Scientist: The target is a DUF6146 family protein from Flavobacteriaceae, possibly a single domain of it, and the binder is a nanobody.

Target sequence: MKYLLYLVISLSLYSCFSTQNTVRKNSEEKPVVISNDSIEYKIIVLDPGFNSYLLSIARPMEFYSESYYQNRNILYVNEWNARVRNPMSFKSEIFEQVIDYDAFTDYGLEVNYKLYNYFKFVEYKYKVNFNVGLR

Starting nanobody: QVQLVESGGGLVQAGGSLRLSCVVSGSDSDILFGGWYRQAPGKQRELVAAIISSGSTEYVDSVKGRFTISKDNAKKTVYLQMNSLKPEDTADYFCNLLLEDDPDIDVWGQGTQVTVSS

The two are predicted to dock like this:
């Protein structure tokens, strides 16, 4: 299978190394796993605050259709990967690794929902505008 | 209210051609994403071809070299030129679009049937 594990970890790793080992709260800041095991697809997001974003700010997964999320992910992934490939103009601490997303693979609702919300979370947390015409 | 209307389907013999159109009404905005999907009996609706605002296009492997997606922002239309049609292309064809001014739109048309006889 060509589905690879991709991590967006620049800020989360940096934060973890700066934190004293006096607090055992990793369960509250758990990584978000974006996966579909039937097609061997997995992304682990370590960026702090994404789990909380999903639980509080993101709309429920069933609010939109899978195609709603899929079509937006095609736009976001295209822009994200362009920024990864242009570190002279974009912070590699945020845009660290390409995301492997094939428009013609049925990843399912959960993968598409979480990935969509990851891009929304990046815009929210880092005040980034992907400038793809989406709010 | 944004509406999508697909047209251009029909009955055609293998090796023939059809041109599908998806016309947007109720919006003057540019098309950020245009996708043509198809659904054969008993199967899930699947993306066949996509075009994004940059003009980049992608195709499912089974139609590469035979199908061409394009868009015309002035006419608010997305096209699918279907050449060298095969019986396996028989399906209902649907479009779905993202529009610059209506990013939350999740609207499908009624579809247009393509039947390819052997």

Where is the site?

Colleague: It covers the target's helical stretch from S67 to N78, with loop residues R59, Y64, S65, A103, F104 and N131 to G133. Nanobody numbering is sequential along the chain. All structures and outcomes here are model predictions, untested by experiment.

Scientist: The starting nanobody is our reference. What happens with the replacements F33Y, L98V, D101P and D104E?

Colleague: Predicted binding is greatly reduced. In the reference, F33 of CDR1 rests against target N71, I74 and L75. In CDR3, L98 lies against target R72, D104 hydrogen-bonds to Y68 and D101 grazes R135. The mutant has no reliable placement, so its contacts cannot identify a cause.

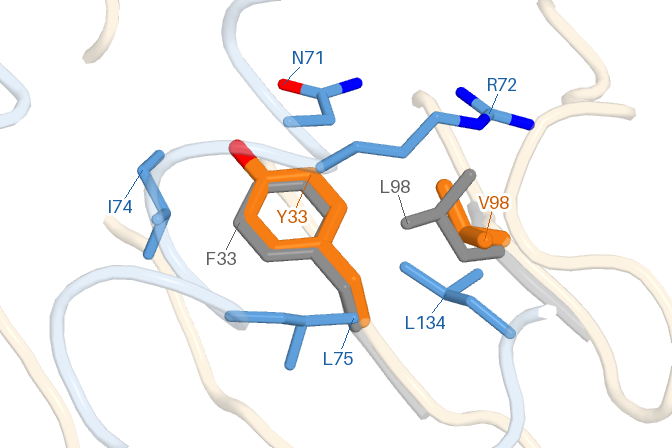
F33Y and L98V, overlaid on the earlier pose near target N71, R72, I74 and L75, with old side chains gray, new ones orange and target residues blue. These views use one predicted model apiece and draw its polar contacts as dashes; the description keeps to bonds found in a majority of the models.

Scientist: And N96E, E100H, D101Y and D106L, all in CDR3?

Colleague: They are expected to hurt badly, and the mutant's position is uncertain. Binder N96 normally hydrogen-bonds to target N71, and binder D106 to target S65. Leucine's side chain cannot make such a bond, which may contribute.

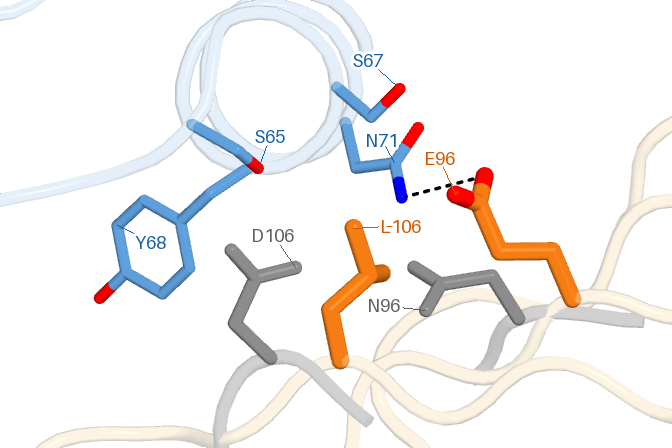
D106L and N96E beside target S65, Y68 and N71.

Scientist: What about I52T with E58K in CDR2?

Colleague: Predicted binding falls sharply. Binder I52 covers target L75 and N78, while E58 leans on target F104. The pair trims a hydrophobic side chain and reverses a charge, but without a dependable pose neither can be singled out.

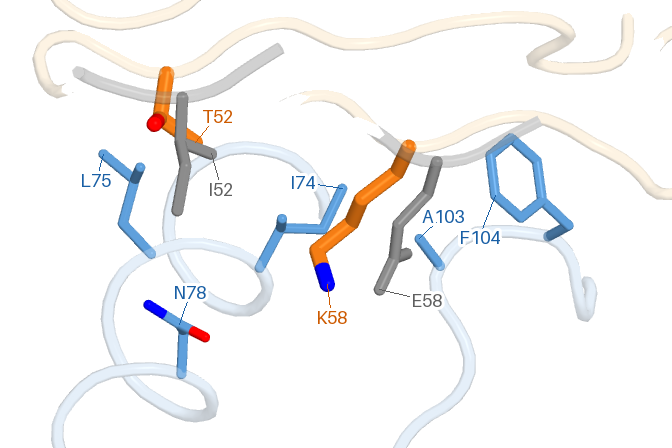
E58K and I52T near target L75, N78 and F104.

Scientist: How do L32A, F33V, Y59T and L98P fare?

Colleague: Predicted binding is much reduced, with no clear docking. Binder L32 originally touches target G133, and Y59 skims target F104. Every replacement shrinks a side chain, so lost packing is plausible, and proline may also distort CDR3.

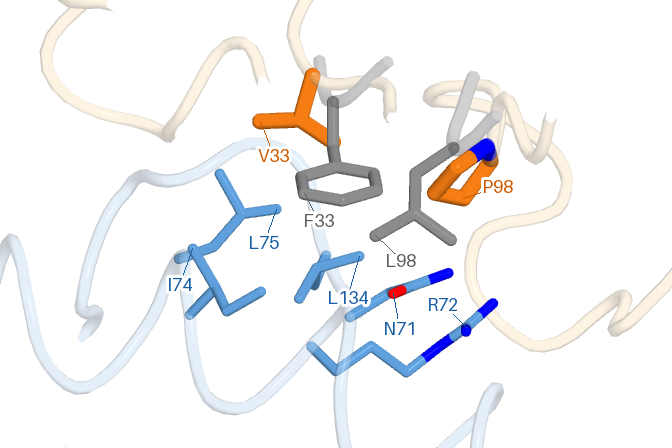
L98P and F33V, overlaid on the earlier pose near target N71, R72, I74 and L75.

Scientist: Suppose we take L32Y, F33T, E100D and D106K.

Colleague: That set is expected to hurt severely. It removes the binder's ring against target N71, I74 and L75, and puts a positive charge where D106 meets target S65 and Y68. Either might matter, but the new arrangement is unresolved.

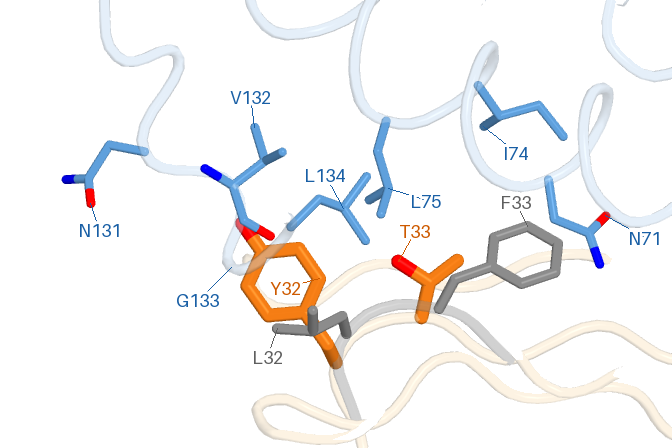
L32Y and F33T, overlaid on the earlier pose near target I74, L75 and G133.

Scientist: What of F33Y, G34A, I52T and I105E?

Colleague: Predicted binding drops steeply, and no trustworthy pose emerges. Binder G34 has no lasting target contact, and I105 only brushes target Y68 and R72. Binder F33 and I52 both cover target L75, whose hydrophobic surface may suit their new hydroxyl groups poorly.

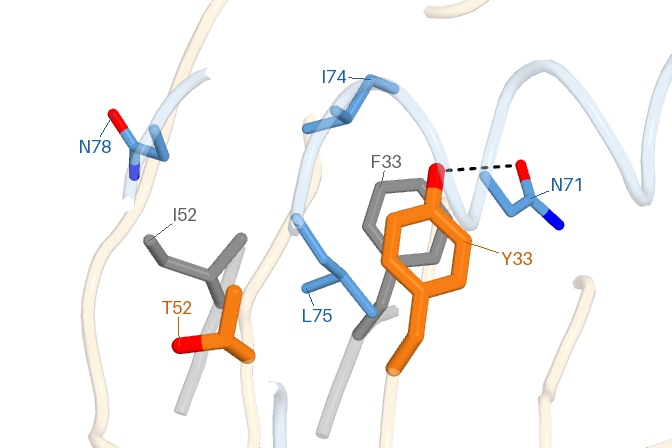
F33Y and I52T around target N71, I74, L75 and N78.

Scientist: And L98F with D101F?

Colleague: Predicted binding is improved, making this mutant the reference. Where binder L98 lay against target R72, F98 spreads over N71, R72, L75 and V132. Binder F101 rests on target L134, whereas the aspartate only grazed R135. Binder L32 shifts from target G133 to V132, and framework W108 leaves target S67. The rings probably bury more surface, though their contributions cannot be separated.

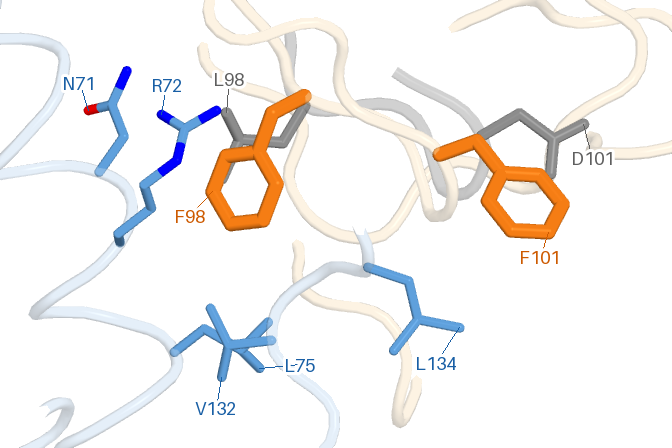
L98F and D101F with target N71, R72, L75, V132 and L134.

Scientist: From that reference, what do F33S and E58K do?

Colleague: They are expected to hurt greatly. Serine is too small to replace the binder's ring against target N71 and I74, and lysine reverses the charge beside target F104. The complex is too uncertain to show which matters more.

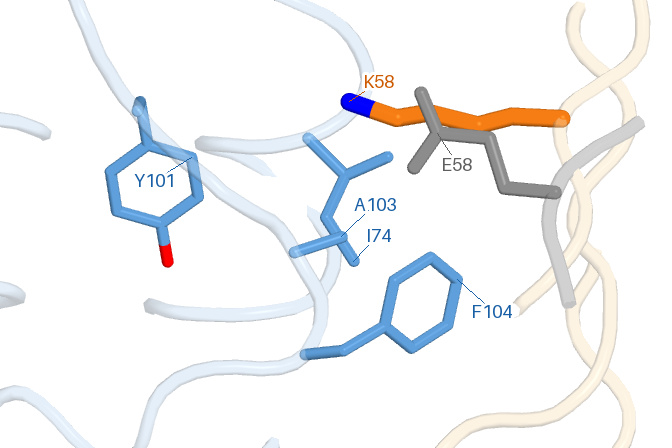
E58K near target A103 and F104.

Scientist: What about Y59F and F101W?

Colleague: Predicted binding is reduced. Binder residue 59 skims target F104 with either ring. The larger W101 lies against target R135 instead of L134, so giving up that hydrophobic partner may be the cost, although neither replacement is tried alone.

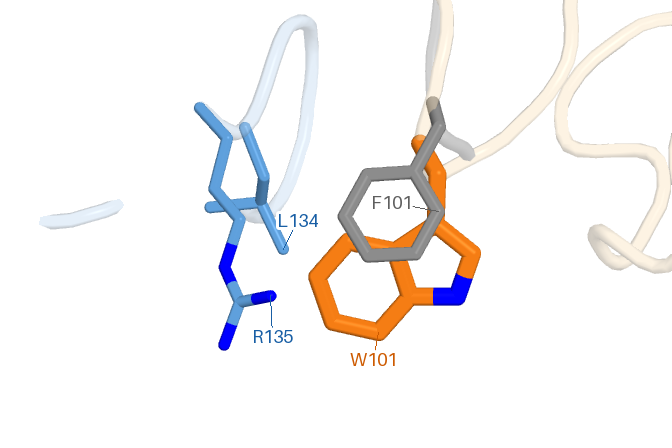
F101W beside target L134 and R135.

Scientist: How about Y59N, E100W, D102P and D106N?

Colleague: Predicted binding is far lower, with no settled placement. In the reference, binder E100 pairs backbone to backbone with target L134, D102 lightly touches target R72 and L134, and D106 bonds to target S65. Removing these acids and adding proline could reshape CDR3.

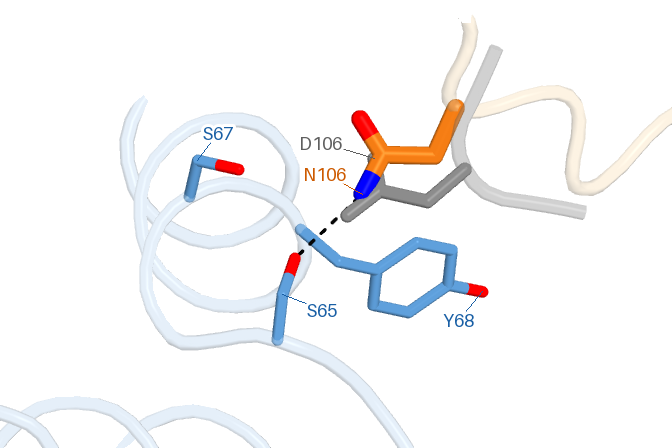
D106N near target S65, S67 and Y68.

Scientist: And F33L with I52L?

Colleague: The pair is expected to hurt considerably, leaving the docking ambiguous. Binder F33 fits against target N71 and I74, and I52 against L75 and N78. Both positions stay hydrophobic, so shape appears to matter at one or both.

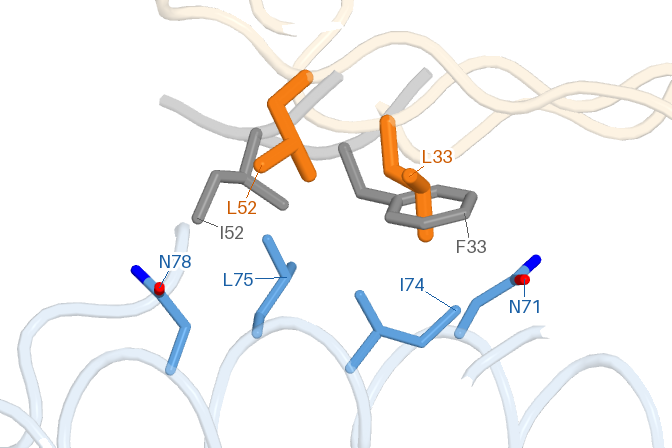
F33L and I52L with target N71, I74, L75 and N78.

Scientist: What happens with F98L and D106N?

Colleague: Predicted binding is strongly reduced. Binder L98 keeps target N71 and R72 and reaches Y68, but lacks the ring's contacts with L75 and V132. Binder N106 still hydrogen-bonds to target S65 but comes off Y68. Binder L32 and F101 also lose target V132 and L134, respectively, suggesting a wider loosening.

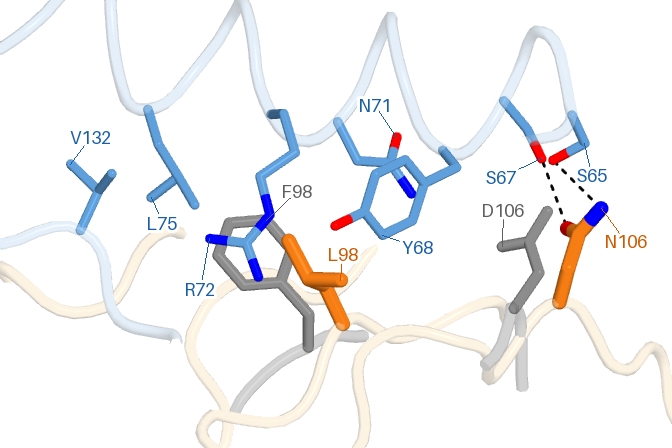
F98L and D106N among target S65, Y68, R72, L75 and V132.

Scientist: Consider L32N, E100L, F101M and D106R.

Colleague: Predicted binding falls a long way, and the mutant cannot be placed reliably. Binder L32 becomes polar beside hydrophobic target V132, residue 101 loses its ring on target L134, and CDR3 grows more positive near target arginines. Any of these could contribute.

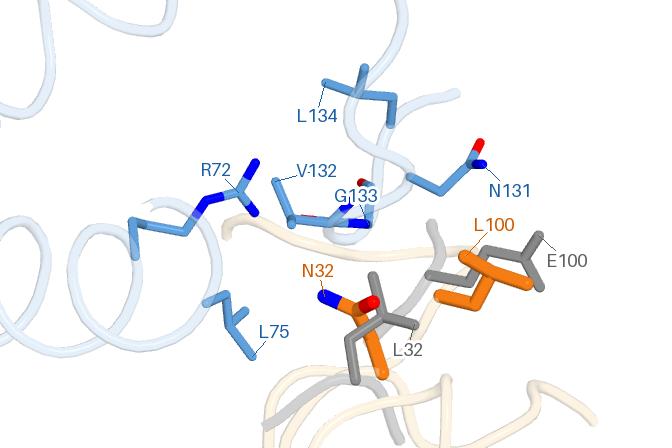
L32N and E100L near target V132, G133 and L134.

Scientist: What do E58T, Y59F, F101Y and D104E give?

Colleague: Predicted binding is greatly improved, and this becomes the reference. Binder T58 stays against target F104, and F59 still only skims it. Binder Y101 has no persistent contact, and E100 loses its backbone bond to target L134. Binder D104 had salt bridges to target R59 and R135 and hydrogen bonds to Y64 and Y68, whereas E104 makes only glancing contacts.

Elsewhere, binder L32 and P103 gain target N131, and S53 hydrogen-bonds to the backbone of target V132, while binder L47 leaves target A103 and F98 leaves V132. A better seating against the target's N131 loop may help, but the replaced residues' own contacts do not explain the gain.

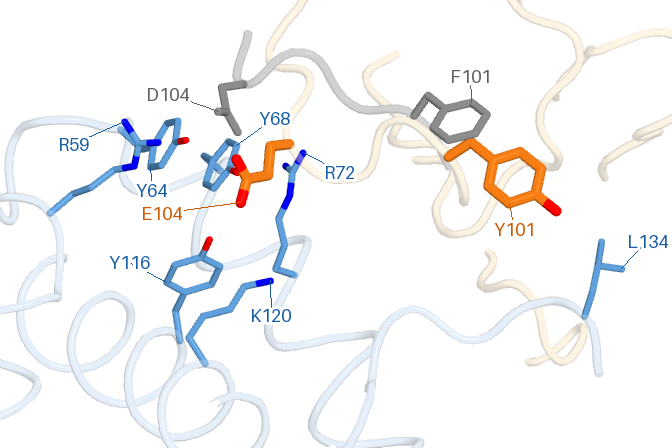
D104E and F101Y with target R59, Y64, Y68, R72 and L134.

Scientist: Building on that, what about D30N, N96F, E100K and E104Q?

Colleague: They are expected to hurt heavily, and no convincing pose remains. Phenylalanine cannot make binder N96's hydrogen bond to target N71. The other positions touch the target lightly at most, but all lose negative charge, which might matter near its arginines.

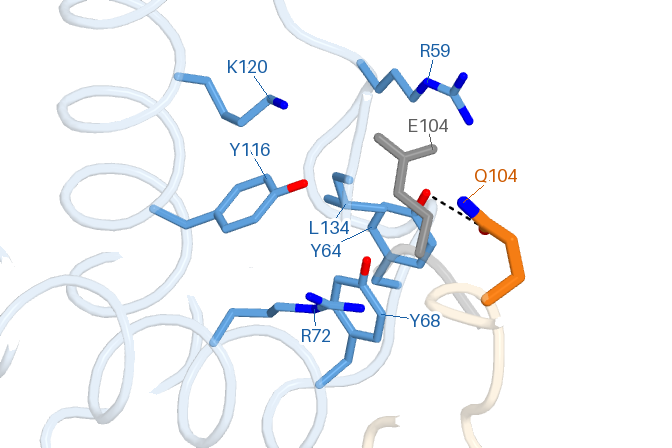
E104Q near target R59, Y64, Y68 and R72.

Scientist: And F98L, E100D, E104D and I105D?

Colleague: Predicted binding is much reduced. Binder D104 hydrogen-bonds to target Y64 and Y68 again, and D100 merely grazes G133. However, binder L98 trades target L75 for L134, and residue 105 loses its backbone bond to target R72. Binder L32 slips from target L75 and N131, and S53 releases V132. Those losses seem to outweigh the restored bonds.

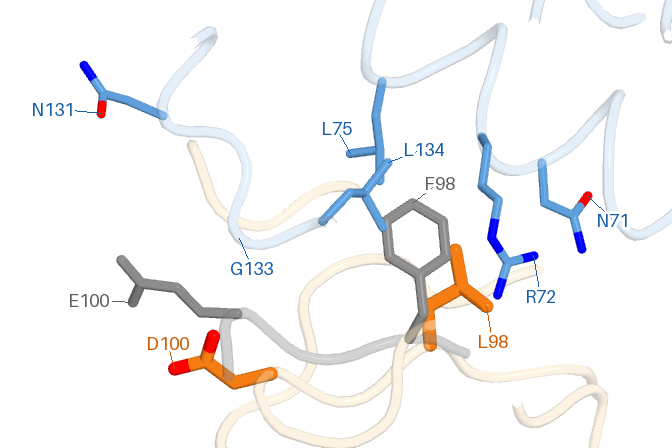
F98L and E100D near target N71, R72, L75, G133 and L134.

Scientist: What about F98N, P103L, E104D and I105L?

Colleague: Predicted binding declines sharply. Binder N98 only brushes the helix that the ring covered. The backbone bond from binder residue 103 moves from target R72 to Y68, and L105 loses its own to R72. Binder D104 forms a salt bridge with target R59, yet the L32 and S53 contacts with target N131 and V132 disappear. That bridge apparently cannot compensate.

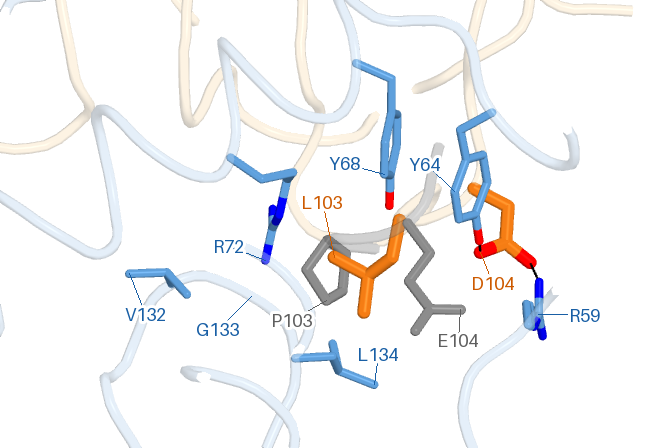
P103L and E104D with target R59, Y64, Y68, R72 and G133.

Scientist: Which design is best overall?

Colleague: The one carrying E58T, Y59F, L98F, D101Y and D104E. Its predicted binding is far better than the start's, with a confidently modelled interface.

Final nanobody: QVQLVESGGGLVQAGGSLRLSCVVSGSDSDILFGGWYRQAPGKQRELVAAIISSGSTTFVDSVKGRFTISKDNAKKTVYLQMNSLKPEDTADYFCNLFLEYDPEIDVWGQGTQVTVSS

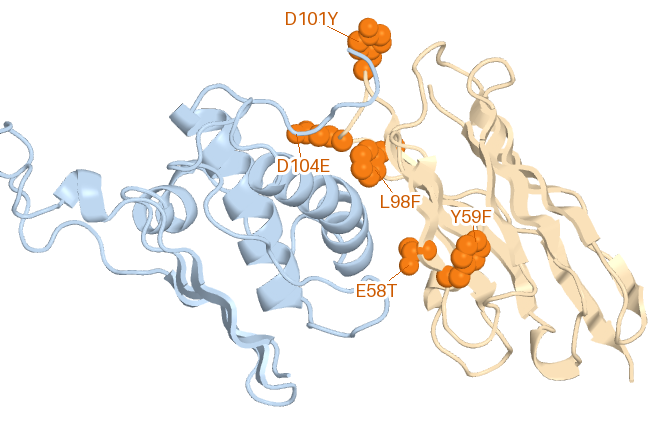
The final complex, with the target pale blue, the binder pale orange and side chains that differ from the start as orange spheres.

Scientist: So what does this target want from a binder?

Colleague: The predictions favor hydrophobic cover on its helix: binder F98 over target N71, R72 and L75, F33 over N71 and I74, and I52 over L75 and N78. Binder Y37 and N96 supply polar groups for target N71, while P103 and I105 offer backbone bonds to R72, and D106 rests on Y68. On the flanks, binder L32 and the small, polar S53 meet the target's N131 loop, and L47, T58 and V60 surround target F104.

The predictions argue against shrinking those hydrophobic side chains, adding positive charge, or pursuing salt bridges at binder position 104 at the expense of the other contacts. Every mutant altering binder F33, I52, N96 or D106 fares much worse, though replacements always come in groups, so each position's importance remains an inference.